The starting design is an antibody Fv that sits across several strands and loops of its target, a UvrD-like helicase C-terminal domain-containing protein from Paenibacillus. Every structure and binding outcome here is computed, not measured.

Target sequence: MALESPNEFIVLDTFFVQGRGFVFCTTLPEEYEGKISVYNELVFDNHEKYTVIAIERARSSIGLSRNIGILIRGDLKQDKSFYYKKKFKII

Starting design: VH: DVKLVESGGGLVKLGGSLKLSCAASGFTFSSYDMSWVRQTPEKRLELVAVILADLKYDYYPDTVKGRFTISRDNAQNTLYLQMSSLKSEDTALYYCARSGEESASALDYWGQGTTLTVSS VL: DVVMTQTPLSLPVSLGDQASISCRSSQSLLSFSGNNRLHWYLQKPGQSPKLLIYKVSDRFSGVPDRFSGSGSGTDFTLKISRVEAEDLGVYFCSQSLFMTSTFGGGTKLEIK

Structure prediction before any mutation:
């Protein structure tokens, strides 16, 4: 069975980091084949777009974490709670 | 037991190109994010590039973006830095470094470095 | 870019003295994960840098307990309780937020 969403990300949480801006937390899919670069775009199902500025890994107790935070340019267009479980692609 | 060995440095003319290599051993290379860091003649340390273990994100500071490309070959346990359009300010000792598992992206092991000299 | 400022630039000591090195960042180093992403490296003469302390206060493997780190936000300190000859060299602080590491200018620990 093909994996249902190898290039689809899901927002697990949203933070504001003082001095930096808004961060979408997500898990890097195990079979993700694309490459993320600064200035790629996050594109949500509702057609909202955000620009990638930077990425950070969350620390885990065992090895390399697949949980990442994506720092985006600018403000959110919705309340932080809106984004929980929303899906996006990176282009 | 962790070992990182850089190679490929040398003397290059302004505007030239050079590719650095870093041979890794003593750890599961494919599981670690890797970086290039340079030390200038003034002894300042500058991050040059970062590549994720799973090859999903590369980072470059503005000083080298568009001119340098980091890459890795996980089957050969080798990290690379392709440099082009070299400038005099690129003259430095170039280190390969590993991000530690527990260290929040601190660089836990460094190689001995390889020297690039850019001449006019 | 996050600017890291170390003081002093040179720190002459006698063996057995306590040494203290300050590092200040231009922005908070607190990550979204709750850790301050501040690290210390020692570069001994003729060697590459080596990790001493990560996440402000965690000693890297093999680092003696006479090294301790403290601080939060933008102000951080490395202390050496009793300087030994093997501790001489240049100390660098560094931040690693969003994998965009920057380094302080270094503090040279040397014998008076």
């Amino acid at each position: 069975m093909a994996l249902e969403s190898p290039n689809e990300f899901i927002v697990l949480d949203t933070f504001f980091v003082q001095g930096r801006g808004f961060v979408f937390c997500t898990t890097l899919p195990e079979e993700y084949e694309g490459k993320i670069s600064v200035y790629n775009e996050l594109v949500f199902d509702n057609h909202e777009k955000y620009t990638v500025i930077a990425i950070e890994r969350a620390r885990s107790s065992i090895g390399l974490s697949r949980n990442i935070g994506i720092l985006i340019r600018g403000d959110l267009k919705q309340d932080k709670s809106f984004y929980y479980k929303k899906k996006f692609k990176i282009i | 037991d962790v070992k990182l060995v850089e190679s490929g440095g040398g003397l290059v003319k302004l505007g030239g190109s050079l590719k650095l290599s870093c041979a890794a051993s003593g750890f599961t290379f494919s599981s670690y994010d890797m970086s290039w860091v340079r030390q200038t003649p003034e002894k300042r340390l500058e991050l040059v590039a970062v590549i994720l273990a799973d090859l999903k994100y590369d980072y470059y500071p503005d000083t080298v973006k568009g001119r340098f490309t980091i890459s890795r070959d996980n089957a050969q346990n080798t990290l690379y830095l392709q440099m082009s359009s070299l400038k005099s300010e690129d003259t430095a000792l170039y280190y390969c470094a590993r991000s530690g598992e527990e260290s929040a992206s601190a660089l836990d092991y460094w190689g001995q470095g390889t020297t690039l000299t850019v001449s006019s | 870019d996050v600017v890291m400022t170390q003081t002093p630039l040179s720190l002459p000591v006698s063996l057995g003295d306590q040494a203290s090195i300050s590092c200040r960042s231009s922005q908070s180093l607190l990550s979204f994960s709750g850790n301050n992403r501040l690290h210390w490296y020692l570069q001994k003469p003729g060697q590459s840098p080596k990790l001493l302390i990560y996440k402000v206060s965690d000693r890297f493997s093999g680092v003696p307990d006479r090294f301790s780190g403290s601080g939060s936000g933008t102000d951080f300190t490395l202390k050496i309780s009793r300087v030994e000859a093997e501790d001489l060299g240049v100390y660098f602080c560094s931040q690693s937020l969003f994998m965009t590491s920057t380094f302080g200018g270094g503090t040279k620990l040397e014998i008076k």

Numbering is sequential along each chain, and binder residues are marked heavy or light. On the light chain, Phe32 in CDR-L1 and Phe98 in CDR-L3 lie against the target's strands, while Arg37 forms a salt bridge with target Glu56. On the heavy chain, Asp33 and Asp54 pair with target Arg57. Further along CDR-H2, heavy Lys56 rests against target Leu28 and Tyr32, and heavy Tyr57 against target Ile36 and Ile55. Each variant is built on the best design so far, called the template, and compared with it.

With aspartate in place of light Arg37, predicted affinity stands about level with the template's. The arginine pairs with target Glu56 and hydrogen bonds to the backbone of target Arg57. Aspartate gives up both interactions and brings a like charge near Glu56, but it finds a salt bridge with target Arg59, which may offset the cost. The arginine stays.

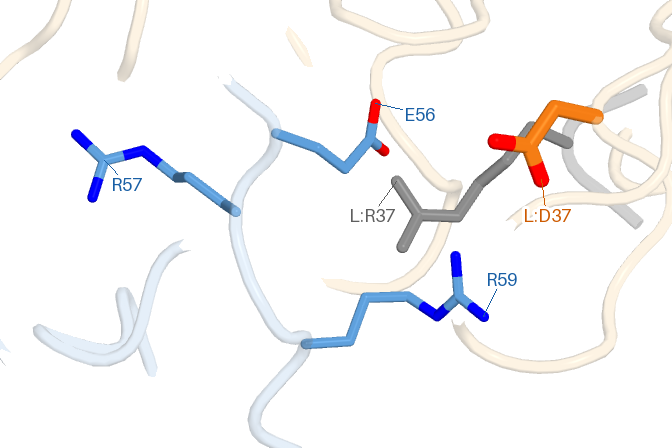
Aspartate (orange) in place of light Arg37 (gray), with target Glu56, Arg57 and Arg59 in blue. Each close-up shows one of several predicted models, with close polar atoms joined by dashes; the text follows the consensus of the predictions, so the two can differ.

In this model, tyrosine in place of heavy Lys56 appears to leave the antibody better at binding. The ring keeps the contacts with target Leu28 and Tyr32 and also reaches Ile68. A hydrogen bond to the backbone of target Tyr32 disappears, while the backbone pairing with target Ile36 survives. This greasy patch probably prefers an uncharged, hydrophobic partner, though contacts shift elsewhere too. The variant becomes the template.

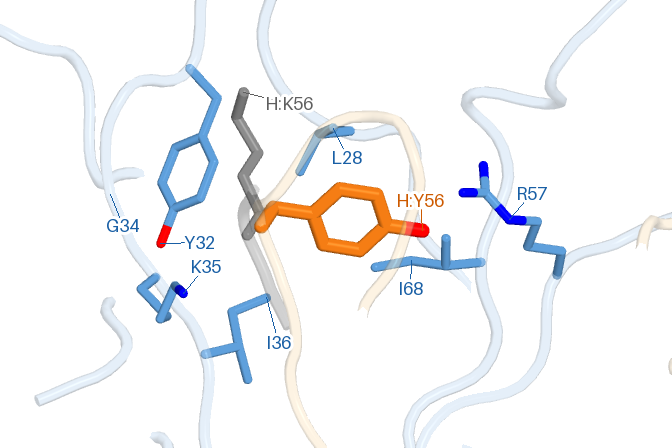
Tyrosine in place of heavy Lys56, with target Leu28, Tyr32, Ile36 and Ile68.

For glycine in place of heavy Asp54 together with isoleucine in place of heavy Tyr59, the computed outcome is a loss. Glycine cannot keep the salt bridge to target Arg57 and only grazes target Leu64. Isoleucine loses the tyrosine's contact with target Val38, and heavy Tyr56 slips off its patch. Either CDR-H2 substitution could be responsible, and neither is kept.

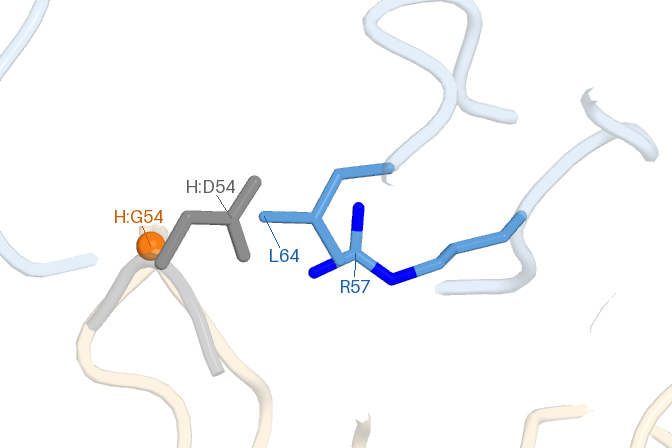
Glycine in place of heavy Asp54, with target Arg57 and Leu64.

Tryptophan in place of both heavy Tyr57 and light Leu30 is flagged in the prediction as a possible affinity loss. The larger heavy-chain ring still meets target Ile36 and Ile55 and spreads onto Ser37, Val38, Val52 and Ala54. In CDR-L1, the leucine brushes target Val17, whereas its replacement finds no lasting partner. The contacts do not readily explain the loss, and the template is unchanged.

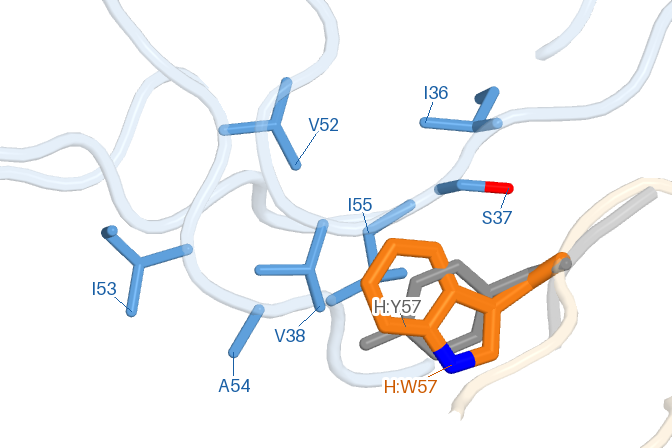
Tryptophan in place of heavy Tyr57, with target Ile36, Val38, Val52 and Ile55.

The binder next takes isoleucine in place of heavy Leu55 and serine in place of heavy Asp58, and its predicted affinity falls. The leucine only skims target Lys35, while isoleucine settles onto target Leu28 and Tyr32 as heavy Tyr56 leaves them. Serine, short and neutral, drops the aspartate's salt bridge to target Lys35. The new packing may amount to a mere exchange between neighbours, but the two effects cannot be separated. Both substitutions are set aside.

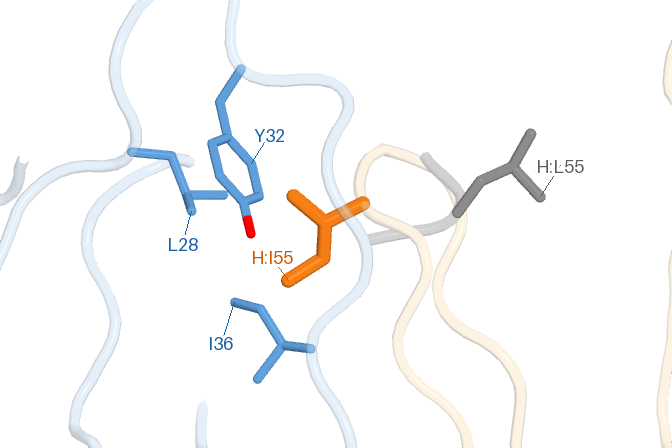
Isoleucine in place of heavy Leu55, with target Leu28, Tyr32 and Ile36.

With tyrosine in place of light Phe98 and leucine in place of light Met99, predicted affinity stands far below the template's. The phenylalanine sits among target Arg20, Val23, Ala54, Ile55, Glu56 and Leu71, and the methionine touches target Ile55. The variant cannot be placed reliably, so its contacts are unknown. An added hydroxyl may be hard to accommodate in that largely nonpolar site, though the leucine could also matter. The template stays.

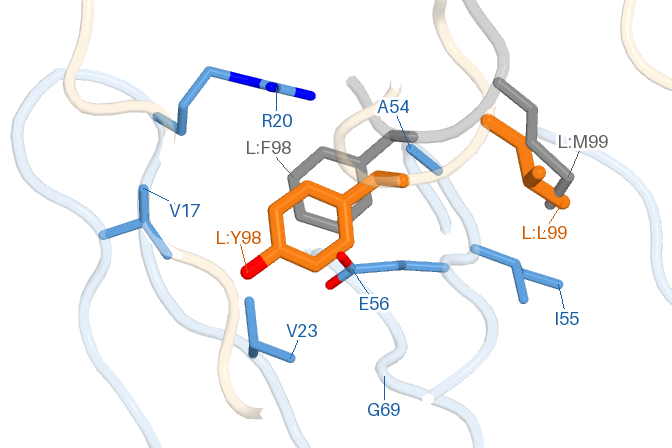
Tyrosine and leucine in place of light Phe98 and Met99, with target Arg20, Val23, Ile55 and Glu56.

Glutamate in place of heavy Asp58, combined with tyrosine in place of light Lys55, appears to make the modelled antibody a better binder. Glutamate loses the salt bridge to target Lys35 and makes only glancing contact with target Ile36. In CDR-L2, the lysine has no steady partner, but tyrosine lies against target Arg59. An aromatic ring is plausibly a better neighbour for arginine than another positive charge. Meanwhile, heavy Leu55 takes over target Leu28 and Tyr32 from heavy Tyr56. Both substitutions enter the template.

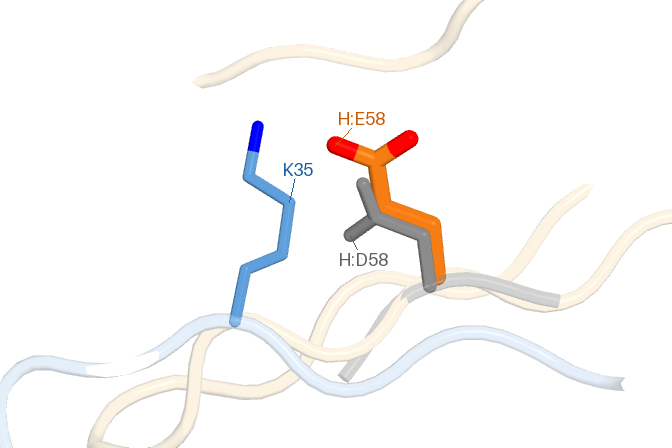
Glutamate in place of heavy Asp58, with target Lys35.

When lysine returns in place of light Tyr55, the computed result is weaker binding. The contact with target Arg59 vanishes, and the lysine makes none of its own. Because heavy Glu58 is still present, this variant isolates the tyrosine and indicates that it contributes in its own right. The template keeps it.

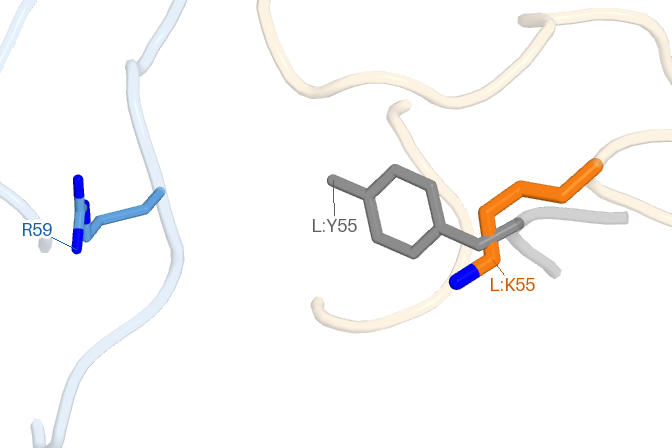
Lysine in place of light Tyr55, with target Arg59.

Glutamine in place of heavy Tyr57, with lysine in place of light Gln95, is flagged for a large predicted loss of affinity. In the template, the tyrosine covers target Ile36, Val38 and Ile55, while light Gln95 just reaches target Arg20. No dependable arrangement emerges for the variant. Removing a ring from a hydrophobic surface could hurt, as could putting a positive charge near an arginine. Neither substitution goes forward.

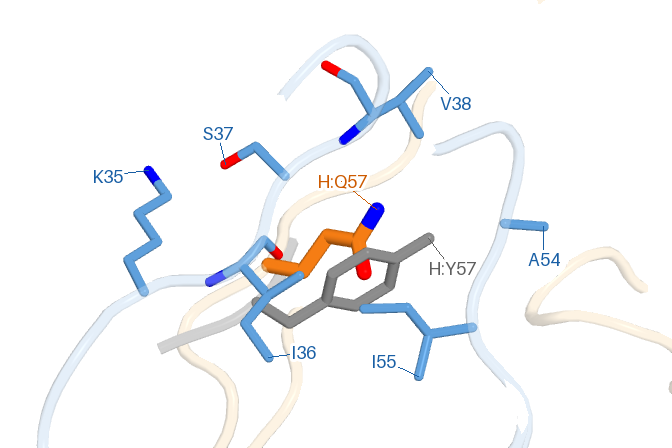
Glutamine in place of heavy Tyr57, with target Ile36, Val38 and Ile55.

The binder then receives serine in place of light Phe32 and arginine in place of light Leu97, and its computed affinity falls sharply. The phenylalanine spans a broad site including target Phe15, Val23, Cys25 and Gly69, and the leucine leans on target Arg20. The new complex is too uncertain to read. Serine is probably too small to fill the ring's place, and the two arginines may repel each other. The template is retained.

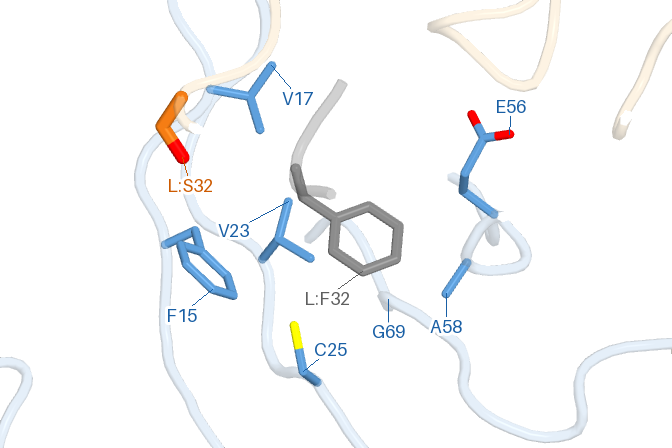
Serine in place of light Phe32, laid onto the earlier design's pose, with target Phe15, Val23, Cys25 and Gly69.

With glutamate in place of heavy Leu55 and glutamine in place of light Ser33, predicted affinity stands above the template's. The leucine contacts target Leu28, Tyr32, Ile36 and Ile55. Glutamate instead uses its backbone to hydrogen bond with target Lys35, and heavy Tyr56 returns to the hydrophobic patch. In CDR-L1, serine reaches only target Ala58, while the longer glutamine also lies along Arg59 and hydrogen bonds to its backbone. Either change could supply the gain, and both join the template.

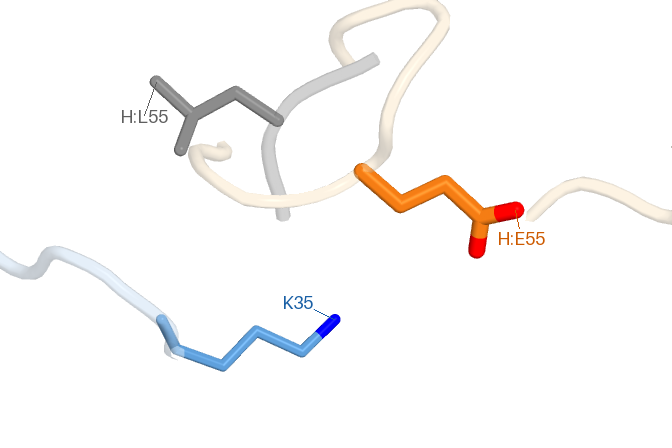
Glutamate in place of heavy Leu55, with target Lys35 and the old binder laid onto the new pose.

In this model, isoleucine in place of heavy Tyr56 appears to leave binding about the same. It keeps the contacts with target Leu28 and Tyr32 and the backbone pairing with target Ile36, although it no longer nestles against that residue. This suggests that hydrophobic bulk matters more here than aromaticity. The tyrosine remains in the template.

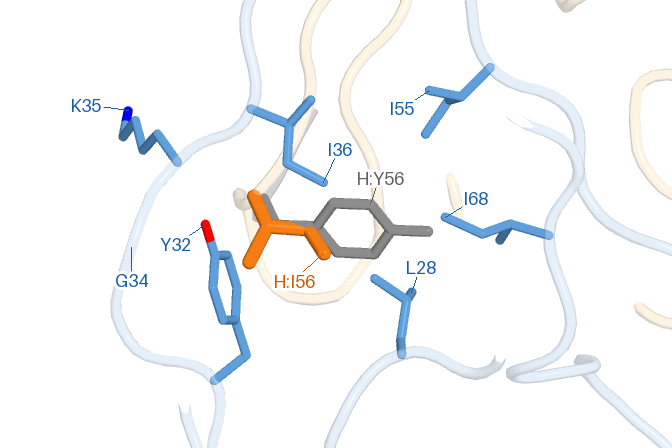
Isoleucine in place of heavy Tyr56, with target Leu28, Tyr32 and Ile36.

For glycine in place of light Arg37 plus threonine in place of light Ser96, the predicted outcome is a loss. Glycine surrenders the salt bridge with target Glu56 and the hydrogen bond to the backbone of target Arg57. Threonine loses the serine's faint contact with Glu56. Unlike the earlier aspartate, glycine offers nothing in exchange, which may explain the difference, though the threonine could share the blame. Both are dropped.

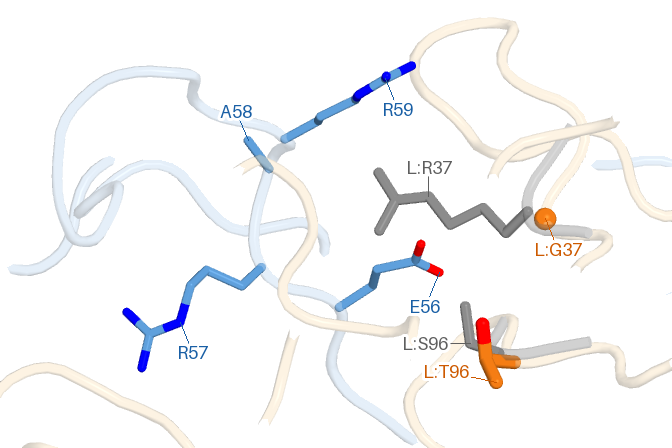
Glycine and threonine in place of light Arg37 and Ser96, with target Glu56, Arg57, Ala58 and Arg59.

Tyrosine in place of light Phe32, alongside aspartate in place of light Phe98, is flagged for a steep drop in computed affinity. The tyrosine keeps much of the old site and adds a hydrogen bond to the backbone of target Gly69. Aspartate gains a salt bridge with target Arg20, but abandons target Val17, Val23, Ile55 and Leu71 and sits near the negative charge of Glu56. It looks the likelier cause, although neither substitution is tested alone. The template keeps both phenylalanines.

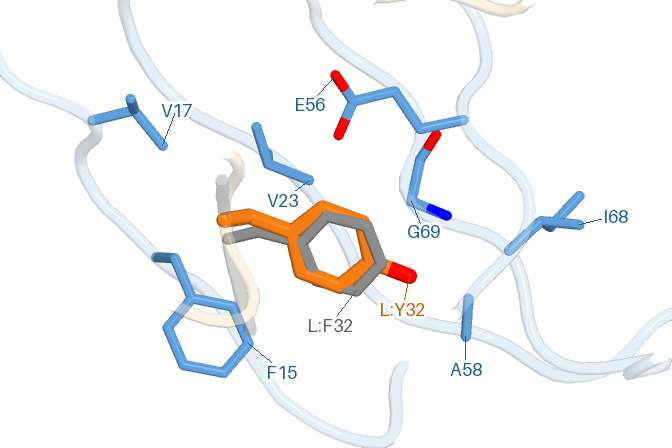
Tyrosine in place of light Phe32, with target Phe15, Val23, Glu56 and Gly69.

The binder is given isoleucine in place of heavy Tyr56 and lysine in place of light Tyr55, and its predicted affinity falls. Isoleucine again holds target Leu28 and Tyr32 and the backbone link to Ile36. Target Arg59, however, loses both the light-chain ring and its salt bridge with light Asp58. Since isoleucine alone makes little difference, the lysine is the probable cause. The template stands.

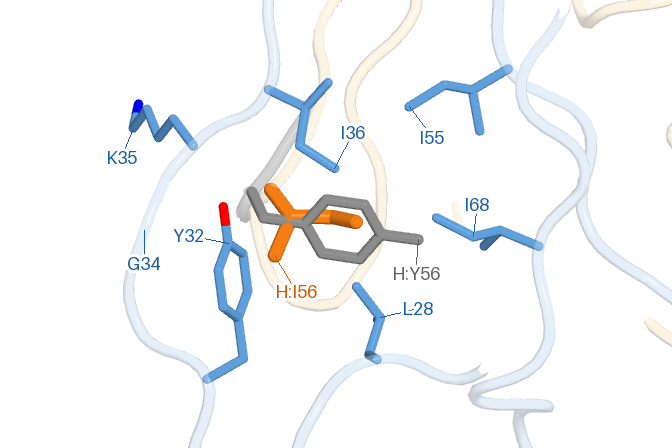
Isoleucine in place of heavy Tyr56, shown among target Leu28, Tyr32, Ile36 and Ile68.

The best design overall is this remaining template, which carries heavy Glu55, Tyr56 and Glu58 with light Gln33 and Tyr55. It is predicted to bind far better than the starting design, and its interface is modelled with confidence.

Final design: VH: DVKLVESGGGLVKLGGSLKLSCAASGFTFSSYDMSWVRQTPEKRLELVAVILADEYYEYYPDTVKGRFTISRDNAQNTLYLQMSSLKSEDTALYYCARSGEESASALDYWGQGTTLTVSS VL: DVVMTQTPLSLPVSLGDQASISCRSSQSLLSFQGNNRLHWYLQKPGQSPKLLIYYVSDRFSGVPDRFSGSGSGTDFTLKISRVEAEDLGVYFCSQSLFMTSTFGGGTKLEIK

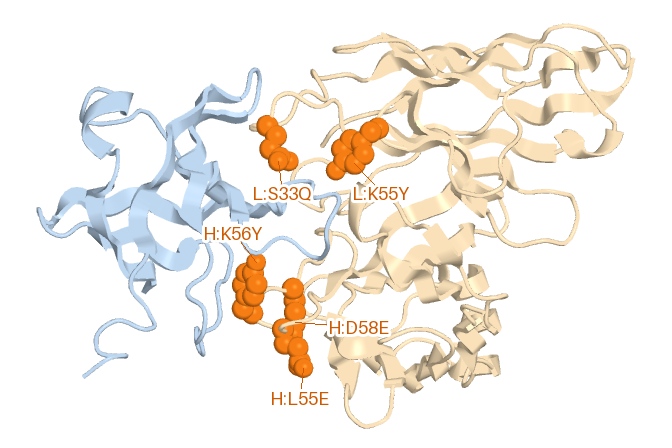
The whole final complex, with the target pale blue, the binder pale orange and side chains that differ from the start as orange spheres.

Against this target, the predictions favor phenylalanines at light 32 and 98, covering the strand surface around target Val23. They also favor tyrosine at heavy 57, against target Ile36 and Ile55, and a hydrophobic side chain such as tyrosine or isoleucine at heavy 56, beside target Leu28 and Tyr32. Every large loss involves replacing light Phe32, light Phe98 or heavy Tyr57, though always as part of a double substitution.

Around that core, the favored design gives the target's charges partners. Heavy Asp33 and Asp54 meet target Arg57, and light Arg37 meets target Glu56, although aspartate at light 37 does about as well in the starting design. Target Arg59 takes a ring from light Tyr55, a backbone hydrogen bond from light Gln33, and salt bridges from light Asp58 and heavy Glu102. The predictions argue against lysine at light 55 or heavy 56 and, more tentatively, against small or polar replacements for the core rings and glycine where a side chain supplies a salt bridge.